# Shaping an antibody against YtxJ

This site on YtxJ, a bacterial redox-active protein of the bacillithiol system, posed a mixed chemical problem. Hydrophobic side chains lay beside a helix bearing both positive and negative charges, so an antibody had to cover greasy surface without stranding charged groups away from water.

Target: MPEWKRIVSKEELSALLTRSAEQPVLLFKHSTRCPISAEACREAEAYLSQTPNEQVTYGLIYVVEDREISNEAADKLRVKHESPQAILVKNGQAVWNTSHSRITADALEEVLSN

Starting antibody Fv: VH: QVQLQESGPGLVKPSETLSLTCTVSGFSISDDNLHWVRQAPGKGLEWLGVINGGGQTVYNTPFTSRLTISVDTSKNQFSLKLSSVTAADTAVYYCARHGFIGPWHWGQGTLVTVSS VL: EIVLTQSPDFQSVTPKEKVTITCRASQSVGRLLHWYQQKPDQSPKLLIKHRKVLLSGIPSRFSGSGSGTDFTLTINSLEAEDAATYYCQQDKSDPVTFGQGTKLEIK

Co-folded model of the target and the binder:
Amino acid sequence: MPEWKRIVSKEELSALLTRSAEQPVLLFKHSTRCPISAEACREAEAYLSQTPNEQVTYGLIYVVEDREISNEAADKLRVKHESPQAILVKNGQAVWNTSHSRITADALEEVLSN
Amino acid sequence: QVQLQESGPGLVKPSETLSLTCTVSGFSISDDNLHWVRQAPGKGLEWLGVINGGGQTVYNTPFTSRLTISVDTSKNQFSLKLSSVTAADTAVYYCARHGFIGPWHWGQGTLVTVSS
Amino acid sequence: EIVLTQSPDFQSVTPKEKVTITCRASQSVGRLLHWYQQKPDQSPKLLIKHRKVLLSGIPSRFSGSGSGTDFTLTINSLEAEDAATYYCQQDKSDPVTFGQGTKLEIK
């Protein structure tokens, strides 16, 4: 059963980006300081609570508490920081991203199904 | 395990301020959203508002002038103050939590009666 | 504000019956609809999250379905212990709202 794993170091982020060559990584950036980000988190949890893609690794970045990691992800993936934000990573590169109210369980299911 | 426990006076006089505290454990209060919900006797559930660990709040519209929700992260506690109470504010008050990971968790509730 | 309307408000039921409770939202809540059971003098107990996901320890006779605006809670082969008031809840957007409740009694 896949679950969201909080990324708490730059080393963990780098390992996930490297692993994205073998298994896609979905990064979710969440702000604990914003009610709108909380709404997007509820959508992301709803996606994972049903039949999520089990061939994807799900990473969580707390953008306030773990700012260095959030900045590192934006720099390495060359995706402008937004919060909330979802980024699909393959081969160390962002291949899709979305933010704010566009983050829905249906959007995640669509992009993560084949 | 996630636990939430409401505490405070069970009786409050009309026109005074109702004050409650919720003590939480099993999660960091700074990571989650914390809610107050109430239920008048024989009635349904009514959402009052939410606070995050940084102190930002959203209140249900009827309560915006009377309600204050606050957080003390050092004590893993959050609180509710409802001013100018009347008999209509008699209810069981619940604190509840919904974090990024995991479902809604509820306290056991505390009855507050507004009476002279 | 998203209004949730349950039907029926009240139902007297016989053990072993199939019971269906509906919840209609005034605008789409996607998958963000939850079901609670509340017995007298108890806090609400989460039965089903995200329209159809049973919480651990909830009997399999409970099931949920629907999406968007129309949702259903089903109890297959009702048991006496299922006498309670049932609420739907949406947390798609603030304010979080609840249905008015459906009271089930055994007869």

All structures and binding outcomes here were computed, and none was measured. Numbering runs sequentially along each chain. Antibody residues are marked heavy or light, and unmarked residues belong to the target.

1. The first mutant put glycine in place of heavy Asn33, leucine in place of heavy Val58 and light Pro95, and alanine in place of light Leu32. Heavy Asn33 had grazed Ala38, heavy Val58 had met Pro35, and light Leu32 had rested against Arg42 and Glu43. Introducing these changes brought a steep decline in predicted binding. The antibody could not be placed reliably, leaving the cause unresolved.

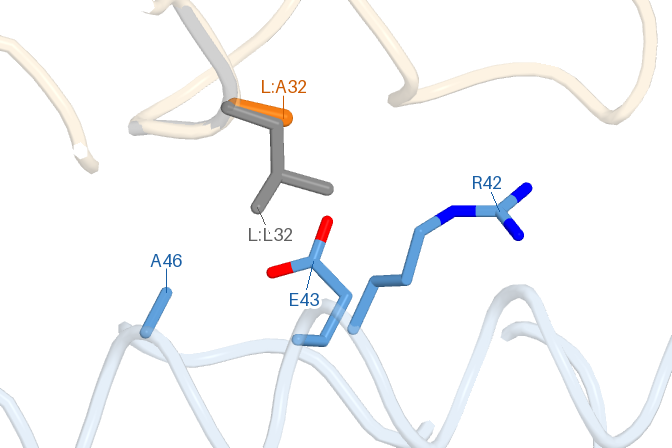
Alanine (orange) in place of light Leu32 (gray), overlaid on the earlier pose, with target Arg42, Glu43 and Ala46 in blue. Only one of the repeated predictions is pictured each time, with dashes for its possible hydrogen bonds; a bond that most other predictions lack is treated as absent in the text.

2. Next came lysine in place of light His50, which had lain along Glu45 and Ala46 and hydrogen-bonded to Ser49 and Gln50, and glutamine in place of light Asp94, a salt-bridge partner of Arg42. The pair made a predicted binder far poorer than the starting design. No trustworthy pose emerged, though losing either polar anchor might have mattered.

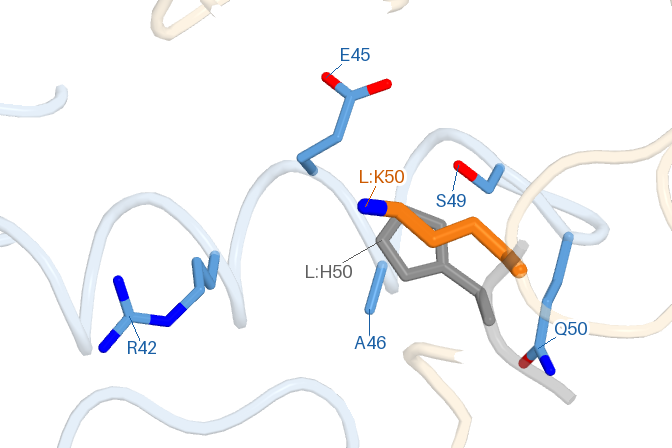
Lysine in place of light His50, with target Glu45, Ser49 and Gln50.

3. This mutant had arginine in place of heavy Asp31, which had salt-bridged Arg6 and touched Tyr62 while sitting near the negative Glu65. The change appeared beneficial to predicted binding, and the mutant became the working design. Arginine lay against Thr32, Tyr62 and Glu65. Broader packing and relief of acidic repulsion probably outweighed placing a positive charge near Arg6.

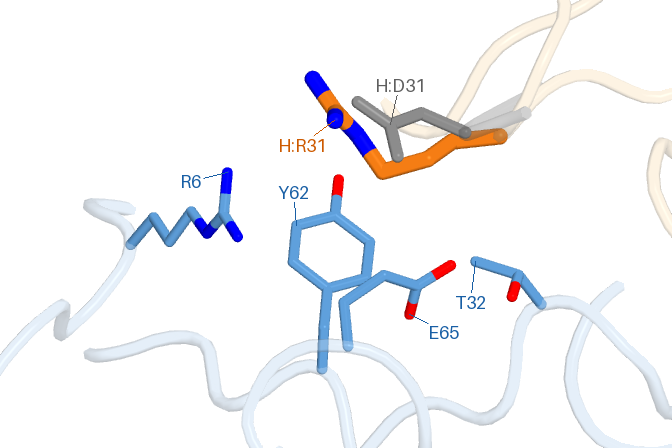
Arginine in place of heavy Asp31, with target Arg6, Tyr62 and Glu65.

4. The heavy chain received aspartate in place of Arg31, leucine in place of Asn33, lysine in place of Ile101 and threonine in place of Gly102. The isoleucine had brushed Trp4 and Glu45, and the glycine backbone had hydrogen-bonded to Glu45. Judged against the working design, the set conferred greatly diminished predicted binding. The pose was too uncertain to explain why.

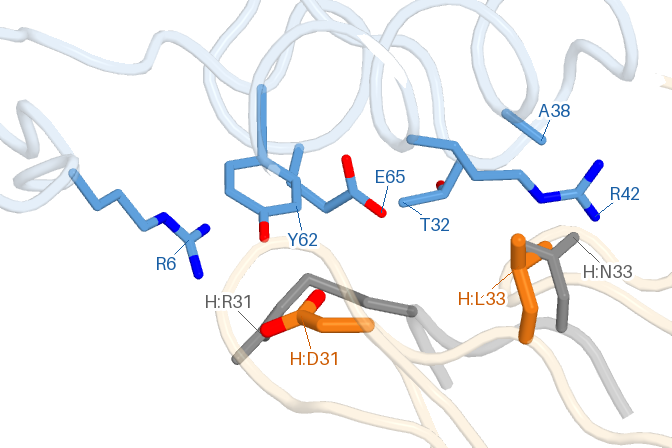
Aspartate and leucine in place of heavy Arg31 and Asn33, with target Arg6, Ala38 and Glu65.

5. Glycine went in place of heavy Pro103, which had no steady contact, and leucine in place of light Arg31, which had touched Ala105 and salt-bridged Asp106 and Glu109. Modelled binding afterward was stronger, and both changes were kept. Leucine settled against Ala46 and Gln50, light Leu32 also reached Ala46, and glycine skimmed Glu45. Packing along the helix may have repaid the lost salt bridges, although neither change was tried alone.

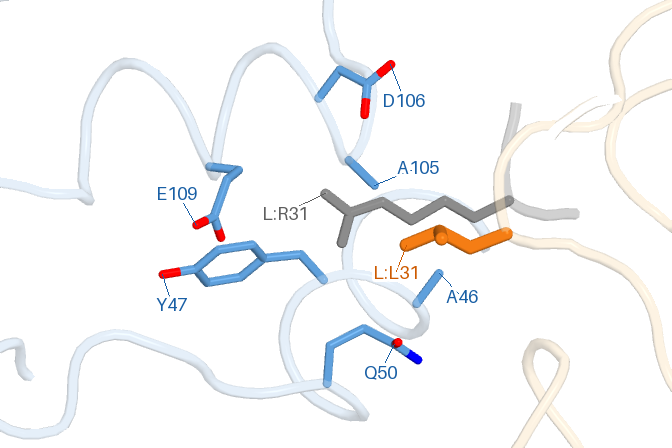
Leucine in place of light Arg31, with target Ala46, Gln50, Asp106 and Glu109.

6. The heavy chain took glutamate in place of Arg31, isoleucine in place of Asn52, phenylalanine in place of Gly53 and lysine in place of Phe100. The asparagine and glycine had bordered Arg33, while heavy Phe100 had nestled among Trp4, Phe28, Cys41, Ala44 and Leu60. If tested, this mutant was expected to come out far behind the working design. The new isoleucine and phenylalanine found contacts around Thr32 and Arg33, but lysine reached only Cys41 and Tyr62. Putting charge into a hydrophobic pocket plausibly contributed.

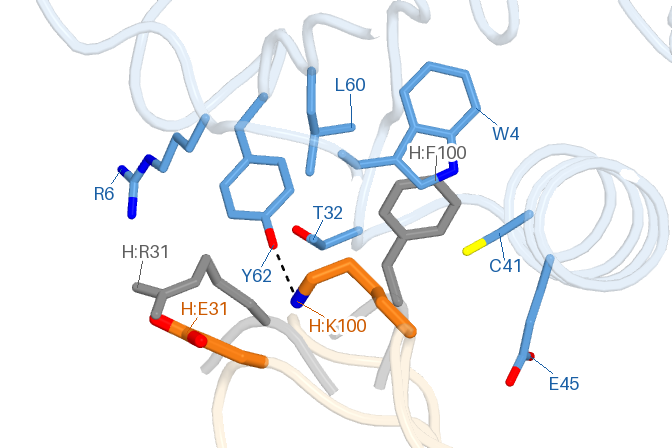
Lysine and glutamate in place of heavy Phe100 and Arg31, with target Arg6, Cys41 and Tyr62.

7. This mutant carried threonine in place of heavy Ile101, aspartate in place of heavy Gly102, arginine in place of light Lys52 and lysine in place of light Pro95. The isoleucine had grazed Trp4 and Leu60, and the old lysine Gln50; the others lacked steady contacts. Introducing them gave an improvement in predicted binding, and all four were carried forward. Heavy Thr101 made a backbone hydrogen bond to Glu45, and light Arg52 hydrogen-bonded to Gln50. These bonds may have shared the credit.

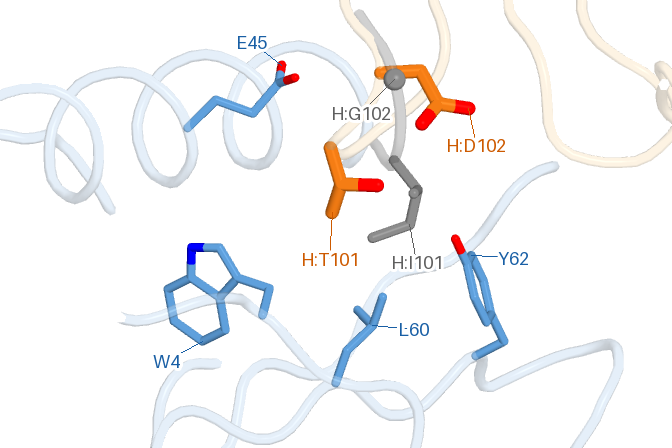
Threonine and aspartate in place of heavy Ile101 and Gly102, with target Trp4 and Glu45.

8. Serine went in place of heavy Gly53 near Thr32, valine in place of heavy Phe100 in the pocket, and tryptophan and leucine in place of light His50 and Arg51, both partners of Gln50. Together they made a predicted binder much poorer than the working design. Serine gained bonds to Thr32, but valine met only His30 and Cys41, and the light chain lost hydrogen bonds to Ser49 and Gln50. An underfilled pocket was one likely cost.

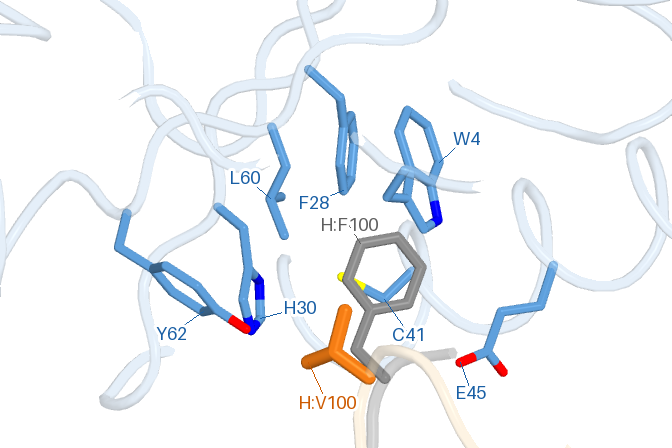
Valine in place of heavy Phe100, with target Trp4, His30 and Cys41.

9. Threonine stood in place of heavy Asp102, which had skimmed Glu45, and tyrosine in place of light Leu32, which had contacted Arg42 and Glu43. The pair appeared severely detrimental to computed binding. Tyrosine hydrogen-bonded to Glu43, but the heavy chain lost contacts with Arg42, Glu45 and Glu65 and gained others with Ile36. The larger ring may have shifted the antibody.

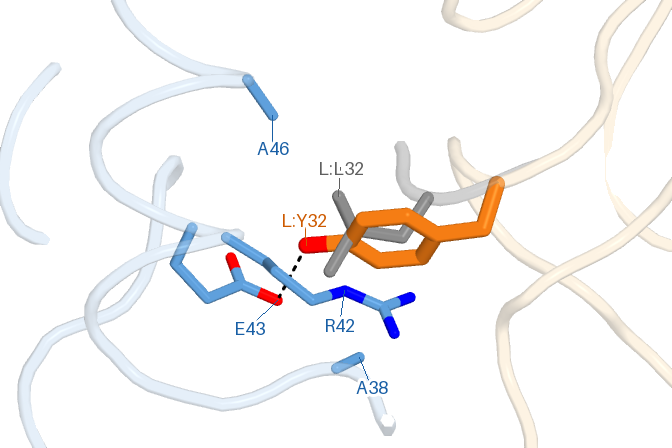
Tyrosine in place of light Leu32, with target Arg42 and Glu43.

10. The sole change was histidine in place of heavy Phe100, the pocket's occupant. Judged against the working design, it conferred diminished predicted binding. Histidine retained Cys41 and Leu60 and hydrogen-bonded to Tyr62, but lost Trp4, Phe28, Ala44 and Glu45. A polar bond apparently could not replace that much packing.

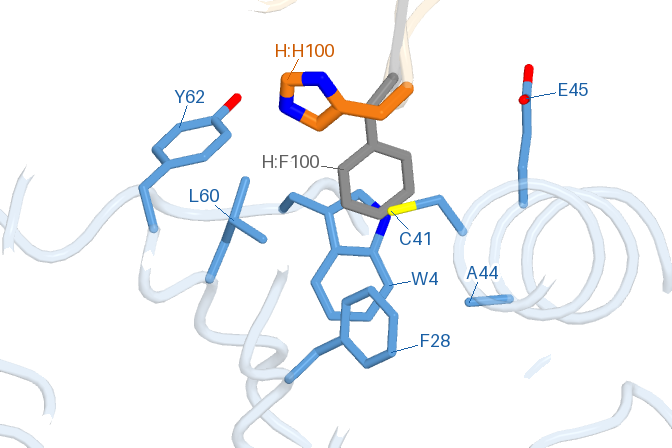
Histidine in place of heavy Phe100, with target Trp4, Phe28 and Tyr62.

11. Serine and aspartate went in place of heavy Arg31 and Asn52, and threonine and glycine in place of light Ser93 and Asp94. Heavy Arg31 had covered Thr32, Tyr62 and Glu65, light Asp94 had paired with Arg42, and the others had made glancing contacts. Predicted binding afterward was weaker. Light Thr93 added a backbone hydrogen bond to Arg42, probably too little to offset the lost arginine packing and salt bridge.

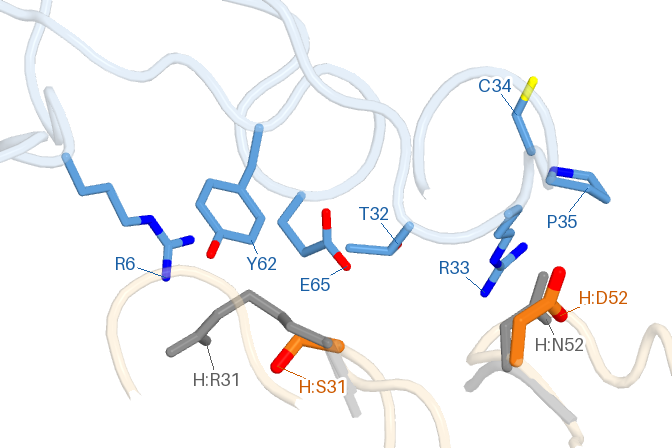
Serine and aspartate in place of heavy Arg31 and Asn52, with target Thr32, Arg33 and Tyr62.

12. Tyrosines went in place of heavy Asp102, beside Glu45, and light Arg52, bonded to Gln50. If tested, this mutant was expected to finish behind the working design. Heavy Tyr102 merely brushed Glu45. Light Tyr52 leaned on Gln50 and hydrogen-bonded to it, but light Arg51 lost its own bond there, perhaps through crowding.

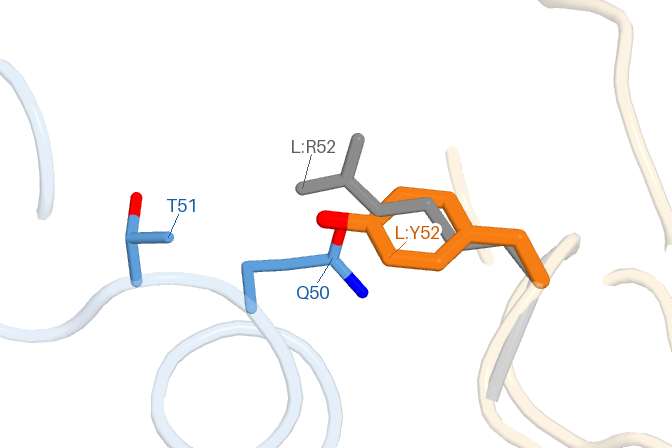
Tyrosine in place of light Arg52, with target Gln50 and Thr51.

13. This mutant had tyrosine in place of heavy Asn52, which had skirted Thr32, Arg33 and Cys34, and isoleucine in place of the pocket-filling heavy Phe100. Introducing both gave essentially no shift in predicted binding, and neither was kept. Tyrosine reached Pro35 and Ala38, while isoleucine met His30, Cys41 and Leu60. Either isoleucine filled the pocket adequately or gains elsewhere masked a loss.

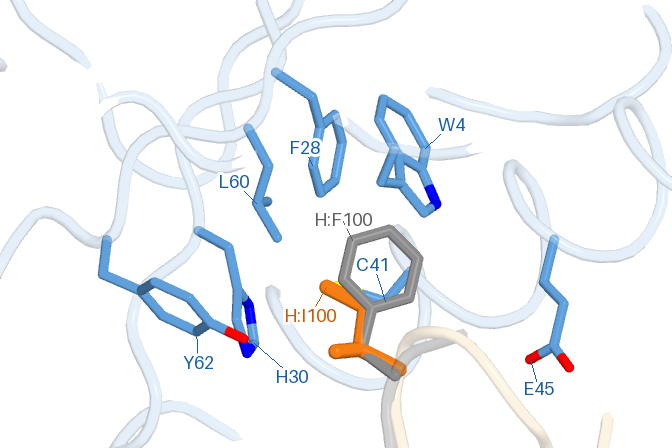
Isoleucine in place of heavy Phe100, with target His30, Cys41 and Leu60.

14. Aspartate went in place of heavy His98, which had touched Arg42 and hydrogen-bonded to Glu45, and arginine in place of heavy Phe100 in the pocket. These changes appeared highly detrimental to modelled binding. Aspartate held no steady contact, and arginine only grazed His30 and Tyr62. Repulsion from Glu45 and a vacated pocket were both plausible causes.

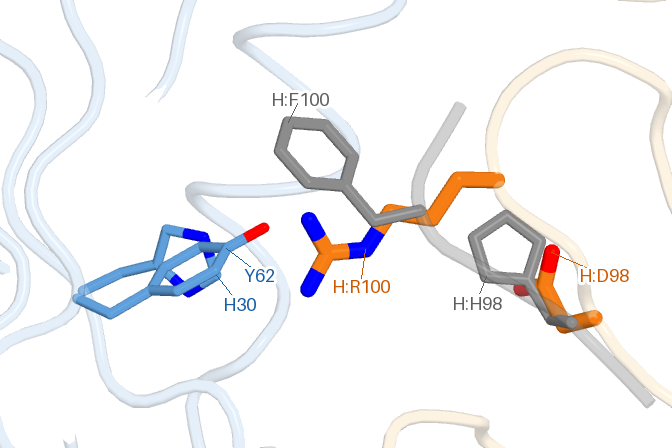
Arginine and aspartate in place of heavy Phe100 and His98, with target His30 and Tyr62 and the old binder overlaid on the new pose.

15. Leucine went in place of heavy Asn52, at the edge of Thr32, Arg33 and Cys34. The change appeared inconsequential for predicted binding and was not retained. Leucine lay against Pro35 and Ala38, and the contacts did not explain why this brought no gain.

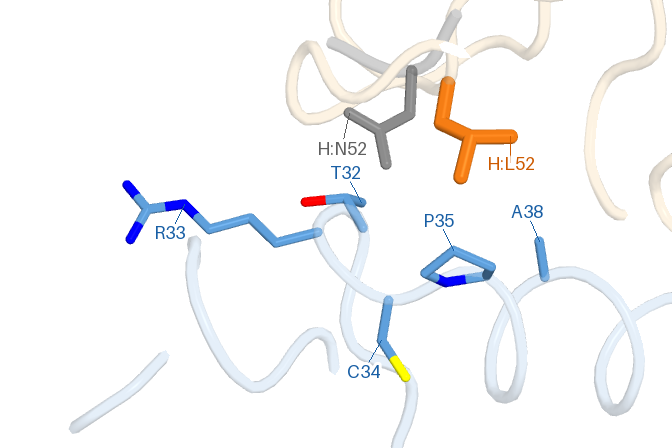
Leucine in place of heavy Asn52, with target Arg33, Pro35 and Ala38.

The best design was mutant 7, predicted to bind far better than the start, with a confidently modelled interface. It had accumulated heavy Arg31, Thr101, Asp102 and Gly103, and light Leu31, Arg52 and Lys95.

Final design: VH: QVQLQESGPGLVKPSETLSLTCTVSGFSISRDNLHWVRQAPGKGLEWLGVINGGGQTVYNTPFTSRLTISVDTSKNQFSLKLSSVTAADTAVYYCARHGFTDGWHWGQGTLVTVSS VL: EIVLTQSPDFQSVTPKEKVTITCRASQSVGLLLHWYQQKPDQSPKLLIKHRRVLLSGIPSRFSGSGSGTDFTLTINSLEAEDAATYYCQQDKSDKVTFGQGTKLEIK

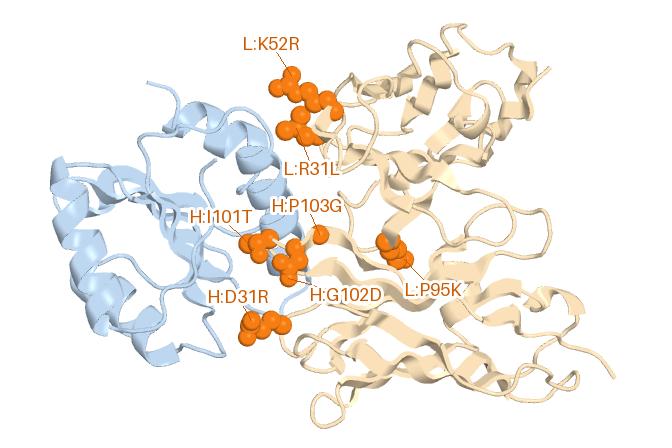
The final complex, with the target pale blue, the binder pale orange and side chains that differ from the start as orange spheres.

The predictions favored a large hydrophobic side chain at heavy position 100, with phenylalanine the best supported, and arginine at heavy 31 reaching Tyr62 and Glu65. Along the helix, they favored leucines at light 31 and 32 amid polar partners: heavy His98 and Thr101 for Glu45, light His50, Arg51 and Arg52 around Gln50, and light Asp94 for Arg42. These helix preferences rested on combined changes and were less certain. Heavy position 52 tolerated leucine without benefit. The results argued against small, polar or charged residues in the pocket and, more tentatively, against bulky rings at light 32 and 52.